# Reading a Minibinder's Interface with the Flavin Reductase RutF

The target is RutF, an NADH-FMN oxidoreductase of the flavin reductase (DIM6/NTAB) family from Pseudomonadota: MTGTDIDVPGFWKAIGNRAVGAAVVAAAGEQGWAGFLALSATHLSARPPRIMVSIDAGTSALSALREGRCFSVSYLPANRQDLVAVFSGKAGLKGAERFTTAVWKPLATGAPVLEGAVGAFDCRLDEIIERDGTVIAVGTLSGVVADPSAEPLVTFRGGYYRLAPLAPDSAG

The starting design is a 72-residue minibinder: GDEGLKAALEYVLDNVRDYAKHVFLPGQELRQAFRALLQDFMDKNPEEGIVLTEDQVESMFDIAQEAYEEAR

Predicted starting complex, target first:
Amino acid sequence: MTGTDIDVPGFWKAIGNRAVGAAVVAAAGEQGWAGFLALSATHLSARPPRIMVSIDAGTSALSALREGRCFSVSYLPANRQDLVAVFSGKAGLKGAERFTTAVWKPLATGAPVLEGAVGAFDCRLDEIIERDGTVIAVGTLSGVVADPSAEPLVTFRGGYYRLAPLAPDSAG
Amino acid sequence: GDEGLKAALEYVLDNVRDYAKHVFLPGQELRQAFRALLQDFMDKNPEEGIVLTEDQVESMFDIAQEAYEEAR
Repeated sequence: MTGTDIDVPGFWKAIGNRAVGAAVVAAAGEQGWAGFLALSATHLSARPPRIMVSIDAGTSALSALREGRCFSVSYLPANRQDLVAVFSGKAGLKGAERFTTAVWKPLATGAPVLEGAVGAFDCRLDEIIERDGTVIAVGTLSGVVADPSAEPLVTFRGGYYRLAPLAPDSAG
Repeated sequence: GDEGLKAALEYVLDNVRDYAKHVFLPGQELRQAFRALLQDFMDKNPEEGIVLTEDQVESMFDIAQEAYEEAR
């Protein structure tokens, strides 16, 4: 699948070739905590330290990011695949109900961060950039947490994976 | 017409079922893919003159999400 004719069906299948740690993006708005599962959270810069996330403009949790001027990114541990069903909507839980099956702790911005996350970012929302029915939320880090004992939950080509170290090169 | 709307839904459902085997699309990312597929169908079939209400779009997305999850 190469060349200049990228069709819509092909684009999303091609995105599946990216191995990505599953993350929950969450915020605290006027109606409480809200969150969704996202695969697009990534760094923007280190100076200042910034994170960006692409979000469908119709995502109900977006109002919480705007209202609270905050968001967190919590990378899920491998033993919490249940949270994928919760935050993708498959489990039927909505809004603040999504935070009842794990321990979440608000940090400096008020955004809830998953206890036991492999790593997490606590961000103040700098801006929202609108493009073609998608927004890019840009935030400056207020804090980070990590659990060095946690294994990441990785998504790849529609499946769930954990990491294993590659064998060292025996030649040396 | 009704036939155009039905064809649009079938186009969307066929593709999201195929995605279930190739890419992980959590809720809001599936909505993004859904909107892109629906617009792609309409761009390819302008003679159908499809006009959708917000309620119709949300109903189609609910059906698409269920189909995606069933196919996983």

The site includes a target helix bearing Val8, Pro9, Trp12 and Lys13, and strands and loops around Leu37, Leu39 and Asp56. The binder's first helix lies against the target helix, and the following loop reaches the leucines. Its second helix runs past Trp12 and Asp56, and its third meets Ser88 and Lys90.

Every structure and outcome here is computed, and none has been measured. Each variant is made from the working design, the best one so far.

## 1. Arg72Gln

Does Arg72Gln undermine what the working design already does well? No, it is predicted to keep pace, and the working design stays unchanged.

The binder's terminal arginine hydrogen-bonds to the backbone of target Gly158. The shorter, neutral glutamine only grazes Gly158 and Lys90, and binder Glu69 loses its salt bridge to Lys90. These peripheral bonds seem to contribute little.

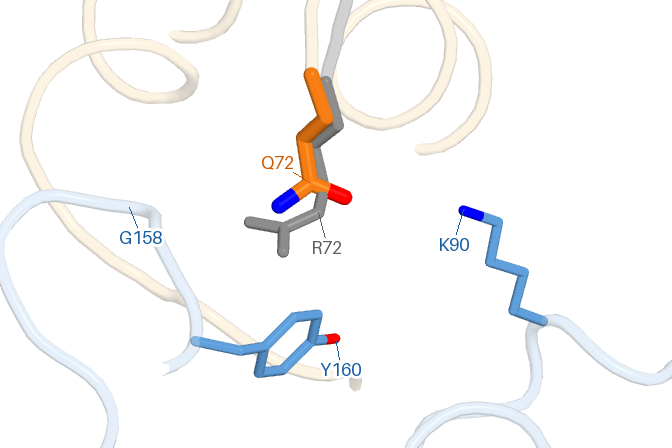
Arg72Gln near target Lys90, Gly158 and Tyr160, with the old side chain gray, the new one orange and target residues blue. Here and below, any dashes link polar atoms that lie close in one sampled model; the text follows the consensus of the predictions, so the two can differ.

## 2. Arg31Lys

How does Arg31Lys compare with the working design? It probably matches it, and is not adopted.

In the binder's second helix, Arg31 rests against target Asp56 and Gly58. Lysine keeps the positive charge and the Asp56 contact, which may be why losing Gly58 makes little difference.

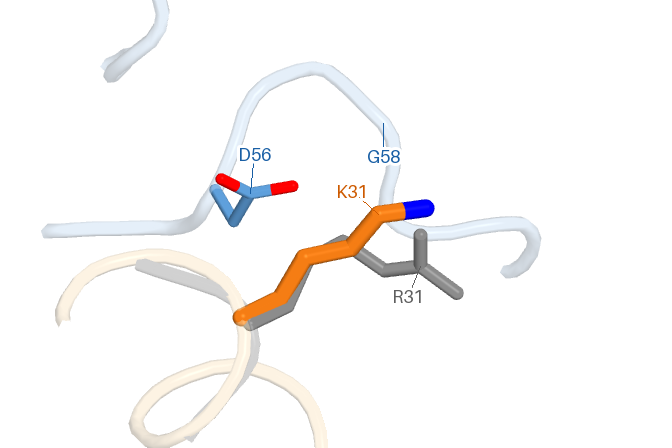
Arg31Lys beside target Asp56 and Gly58.

## 3. Arg31Tyr

Is Arg31Tyr predicted to bind more weakly or more strongly? Probably neither, so arginine stays.

Tyrosine also touches target Asp56 without reaching Gly58, but carries no charge. Binder Arg35 loses its salt bridge to Asp56, and binder Leu37 leaves target Val8. The contacts do not explain why these losses are tolerated.

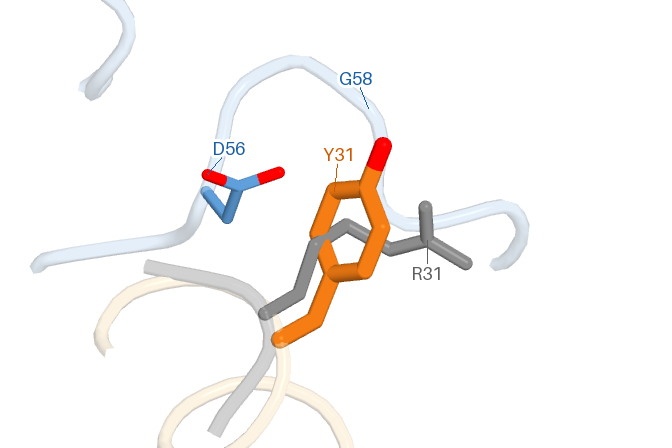
Arg31Tyr beside target Asp56 and Gly58.

## 4. Gln28Asn

Is it true that Gln28Asn is expected to bind more poorly? No, it is predicted to bind more strongly, and it becomes the working design.

Early in the binder's second helix, Gln28 touches target Phe36, Ile55 and Thr59 and hydrogen-bonds to the Asp56 backbone. Asparagine, one methylene shorter, keeps the Phe36, Ile55 and Asp56 interactions and adds hydrogen bonds to Thr59 and the Ser54 backbone.

Binder Glu29 now reaches target Trp12 and Ala38, and binder Arg31 bonds to the Gly58 backbone, although binder Val23 leaves Ile15. The shorter amide plausibly fits these polar groups better and helps the helix settle.

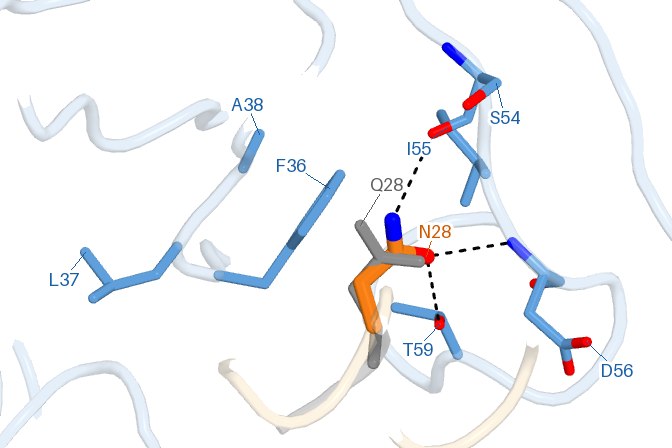
Gln28Asn among target Phe36, Ser54, Ile55, Asp56 and Thr59.

## 5. Phe24Gln/Asn28Gln/Gln32Ile

Does Phe24Gln/Asn28Gln/Gln32Ile undermine the working design? No, it is expected to hold level, and none of the edits is kept.

In the binder's loop, Phe24 sits among target Leu37, Leu39, Val84, Thr155 and Tyr160. Glutamine gives up the leucines and valine but makes hydrogen bonds with Tyr160 and the backbones of Arg157 and Gly158.

Binder Gln28 loses asparagine's bonds to target Ser54 and Thr59 and gains one to the Leu37 backbone. Binder Ile32 still touches Trp12 and Asp56, but its side chain cannot hydrogen-bond to Ser54 as glutamine did. Gains may offset losses, though the edits cannot be judged separately.

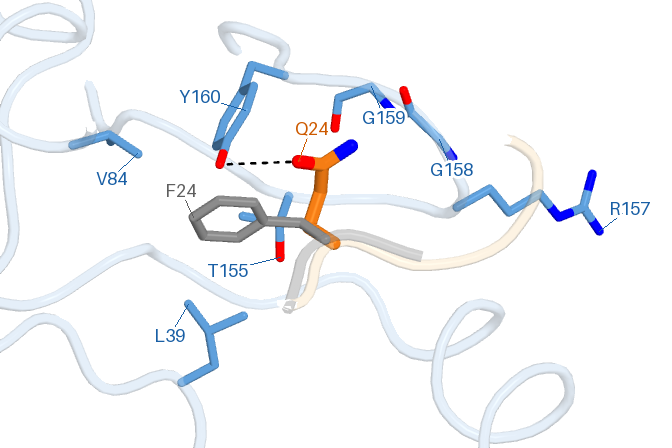
Phe24Gln with target Leu39, Val84, Thr155, Arg157, Gly158 and Tyr160.

## 6. Glu3Ala

What does Glu3Ala do to predicted binding? It probably leaves it much the same, and is set aside.

Position 3 opens the binder's first helix, where neither residue makes lasting contact with the target. Removing this charge changes no direct interaction.

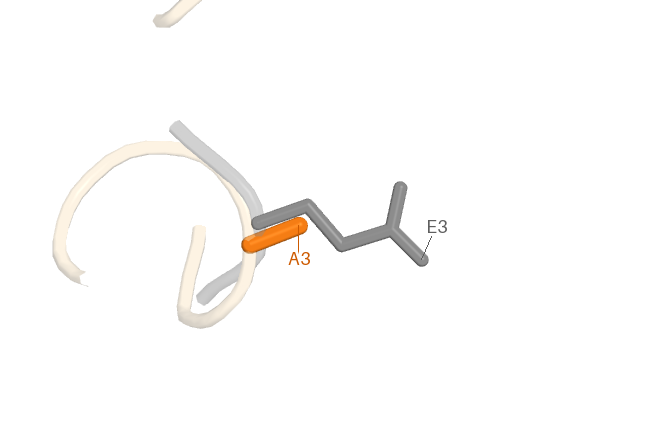
Glu3Ala, with no target residue near enough to draw.

## 7. Arg35Glu

Would Arg35Glu weaken the computed binding or strengthen it? Weaken it, most likely, so Arg35 stays.

From the second helix, binder Arg35 forms a salt bridge with target Asp56 and touches Gly133. Glutamate holds neither. Binder Asn28 also shifts from Phe36 and Ser54 toward Gly58, and binder Phe24 leaves Tyr160.

Variant 3 lost the same salt bridge without a clear cost, so placing a negative charge near Asp56 may be the greater problem.

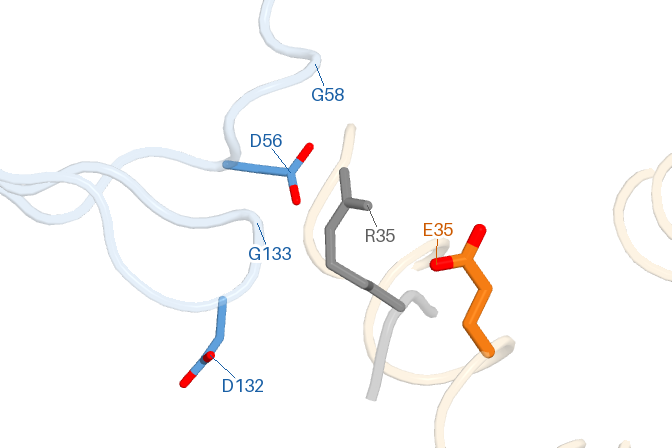
Arg35Glu near target Asp56, Gly58, Asp132 and Gly133.

## 8. Arg31Tyr

Is Arg31Tyr predicted to bind more poorly now that the working design carries Asn28? Yes, it is, and the edit is dropped.

Binder Arg31 now hydrogen-bonds to the backbone of target Gly58, whereas tyrosine touches only Asp56. Binder Gln32 also loses its bond to Ser54, and Arg35 its contact with Gly133. The same edit was neutral earlier, which suggests that arginine has more to lose in the arrangement around Asn28.

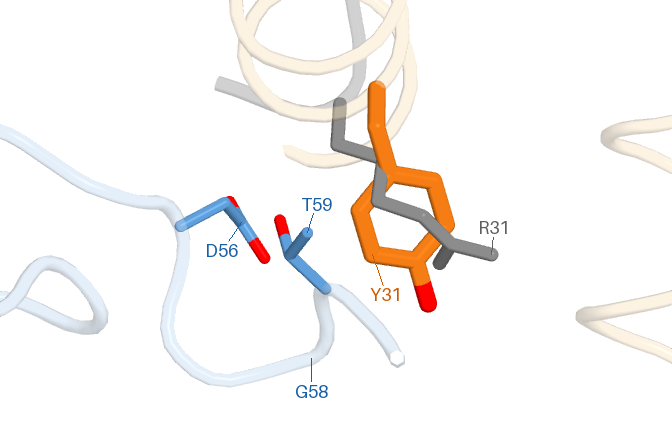
Arg31Tyr beside target Asp56, Gly58 and Thr59.

## 9. Gln32Met

Does Gln32Met undercut the working design? No, it is predicted to build on it, and the edit is carried forward.

In the middle of the second helix, binder Gln32 lies against target Trp12 and Asp56 and hydrogen-bonds to Ser54. Methionine gives up that bond but touches all of these residues and Ile55 too, while binder Glu29 leaves Ala38. A flexible, nonpolar chain probably fills the space beside the tryptophan ring better, without the cost of stripping water from an amide.

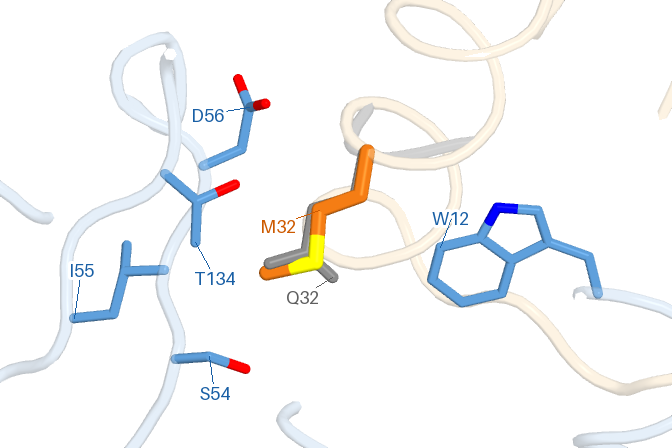
Gln32Met among target Trp12, Ser54, Ile55 and Asp56.

## 10. Arg72Ala

How does Arg72Ala measure up? It probably equals the working design, which stays as it is.

Here binder Arg72 hydrogen-bonds to target Tyr160, and alanine makes no persistent contact. As with glutamine, the terminal arginine appears dispensable, perhaps because a mobile chain end gains little from an exposed bond.

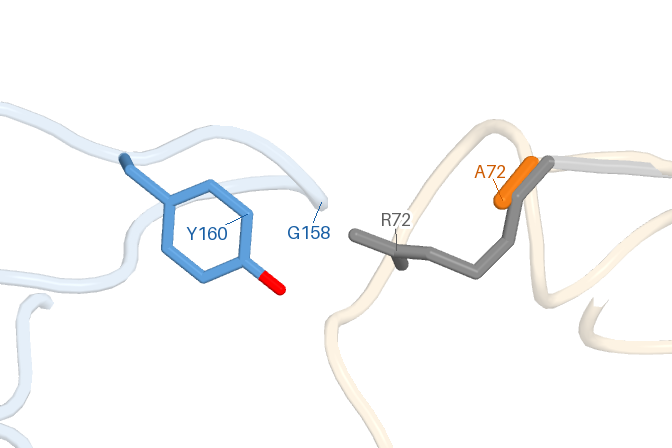
Arg72Ala near target Gly158 and Tyr160.

## 11. Tyr19Phe/His22Tyr/Gly27Glu

Would Tyr19Phe/His22Tyr/Gly27Glu be expected to bind more weakly or more strongly? More strongly, the prediction says, and all three edits enter the working design.

In the binder's first helix, Phe19 keeps tyrosine's contacts with target Pro9, Trp12 and Lys13. Lacking the hydroxyl, it loses the hydrogen bonds to the Val8 and Pro9 backbones. Binder Tyr22 leans on Lys13 as histidine did.

At the start of the second helix, Gly27 had no lasting contact. Glu27 forms a salt bridge with target Arg98 and a backbone-to-backbone hydrogen bond with Ser88. Binder Val23, Arg31 and Ala36 also reach target Ile15, Thr59 and Val8 respectively, while Asn28 leaves Ile55. The new charge pair is an appealing explanation, but no variant isolates it.

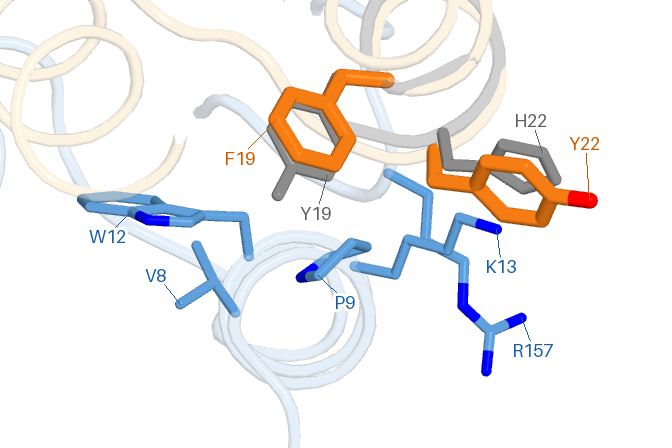
Tyr19Phe and His22Tyr with target Val8, Pro9, Trp12, Lys13 and Arg157.

## 12. Asn28Gln/Leu37Ile/Glu69Tyr

Is Asn28Gln/Leu37Ile/Glu69Tyr predicted to be a poorer binder? Yes, it is, and the edits are discarded.

Binder Gln28 keeps its bonds to the backbones of target Ser54 and Asp56, but only touches Thr59 where asparagine hydrogen-bonded. In the same helix, the beta-branched Ile37 retains target Val8 and loses Pro9. In the third helix, Tyr69 rests on target Lys90 as glutamate did.

Binder Arg31 also leaves Gly58 and Thr59, and Asp40 leaves Val8. Despite new contacts from the first helix and loop, the second helix seems less well seated, though no single edit can be blamed.

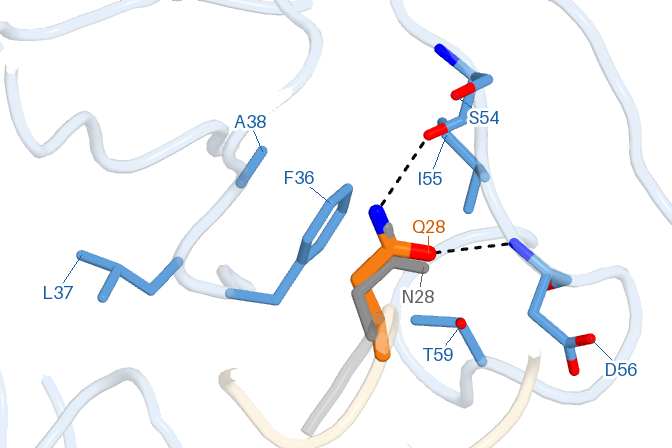
Asn28Gln among target Phe36, Ser54, Asp56 and Thr59.

## 13. Glu69Phe

Does Glu69Phe set the working design back? No, it is expected to keep up, but it is not adopted.

Phenylalanine retains the contact with target Lys90 and adds Ser88. Binder Phe24 also reaches Ser88 and Arg31 bonds to the Gly58 backbone, but Gln65 loses its bond to the Ser88 backbone. These changes may cancel, and position 69 does not appear to need its charge.

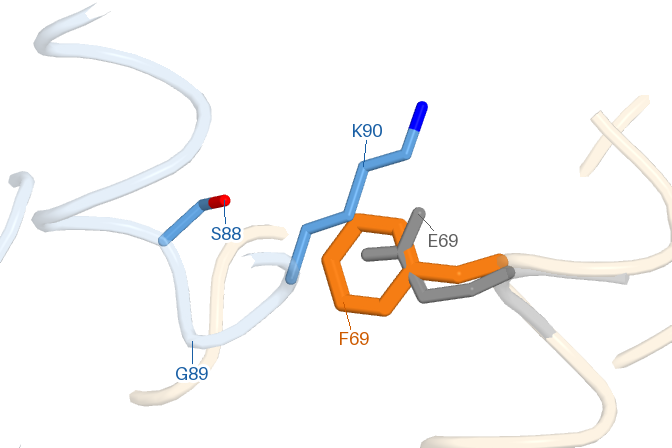
Glu69Phe beside target Ser88, Gly89 and Lys90.

## 14. Ala8Met

Where does Ala8Met stand against the working design? Probably level with it, so alanine remains.

Position 8 in the binder's first helix stays clear of the target with either residue. The added nonpolar bulk finds no target surface to cover.

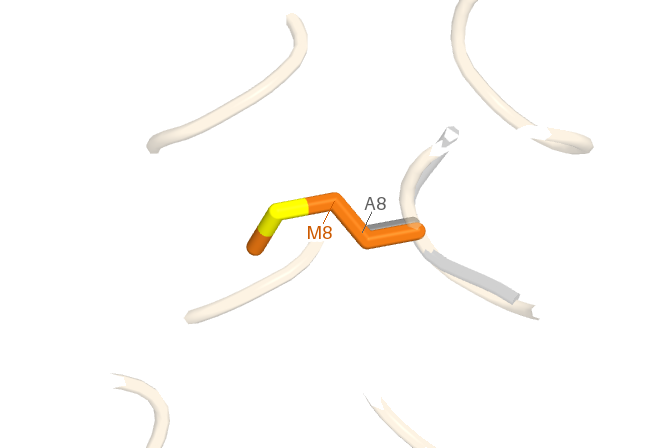
Ala8Met, with no target residue within drawing range.

## 15. Glu3Ala

Is Glu3Ala predicted to bind more weakly or more strongly in the present working design? Probably neither, and glutamate stays.

Both residues again remain out of contact with the target. Unlike position 31, this binder position seems unaffected by the intervening edits.

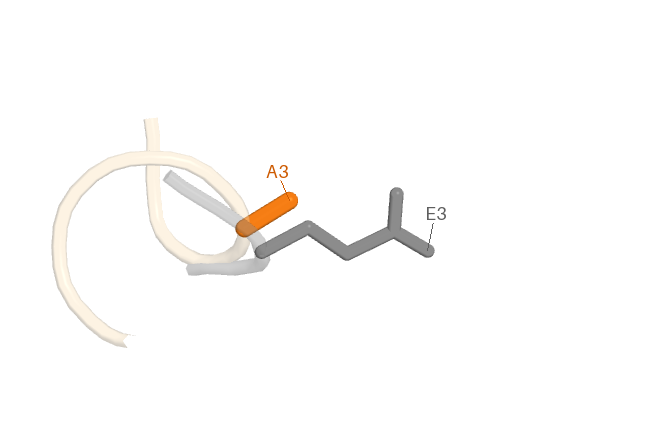
Glu3Ala, with no target residue close enough to show.

## 16. Val23Pro

Is it true that Val23Pro is expected to bind more poorly? Yes, weaker binding is predicted, and valine is retained.

In the binder's loop, Val23 lies against target Ile15 and Gly16, whereas proline touches Trp12 and Lys13. Binder Tyr22 gains hydrogen bonds to target Asn17 and Arg157, but Asp40 leaves Val8 and Gln65 loses its bond to Ser88. Proline restricts the backbone and lacks an amide hydrogen, so it may reshape the loop at a cost the new bonds do not repay.

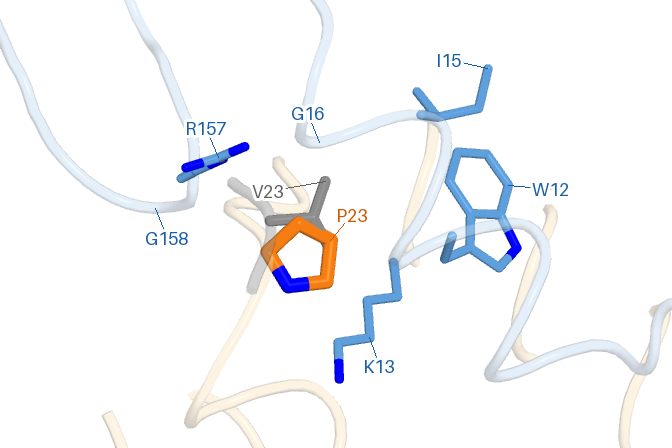
Val23Pro with target Trp12, Lys13, Ile15, Gly16 and Arg157.

## 17. Met32Ala

Does Met32Ala undermine what the working design does well? Yes, it is predicted to, and methionine stays.

Binder Met32 spans target Trp12, Ser54, Ile55 and Asp56, while alanine only skims Trp12 and Asp56. Binder Leu37 also leaves Pro9, and Asp40 leaves Val8. Nearby gains, including Asn28 reaching Ile55, apparently do not compensate. Since alanine is nonpolar too, methionine's advantage probably depends on filling the space.

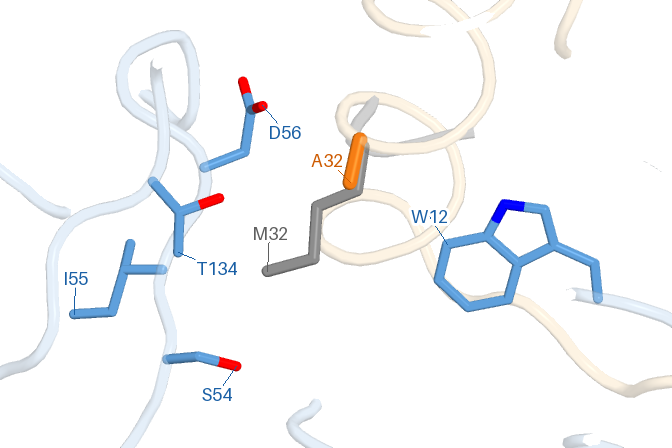
Met32Ala among target Trp12, Ser54, Ile55 and Asp56.

## What this target wants from a binder

The best design carries Tyr19Phe/His22Tyr/Gly27Glu/Gln28Asn/Gln32Met. It has a confidently modelled interface and is predicted to bind far better than the start: GDEGLKAALEYVLDNVRDFAKYVFLPENELRMAFRALLQDFMDKNPEEGIVLTEDQVESMFDIAQEAYEEAR

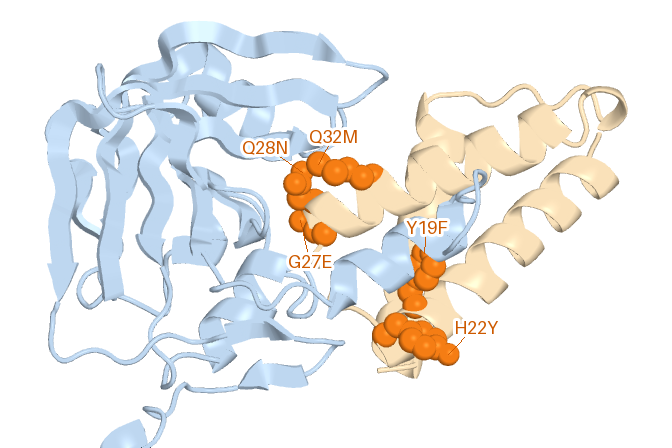
The whole final complex, with the target pale blue, the binder pale orange and side chains that differ from the start as orange spheres.

The predictions favor a closely fitted second helix. Binder position 28 suits a short amide that bonds to target Thr59 and the Ser54 and Asp56 backbones. Position 32 suits a long, flexible nonpolar chain between Trp12 and Ile55. Arginines at 31 and 35 complement the region around Asp56.

The predictions also favor Phe19, Tyr22 and Glu27 as a set, with the rings against the target helix and the acid paired with Arg98. In the loop, Val23 meets target Ile15 and Gly16, and Phe24 covers the patch around Leu37 and Leu39, although a variant containing Gln24 holds level.

They disfavor glutamate at binder position 35, alanine at 32, proline at 23, tyrosine at 31 once Asn28 is present, and the combination Asn28Gln/Leu37Ile/Glu69Tyr. Single edits at positions 3, 8, 69 and 72 make little predicted difference.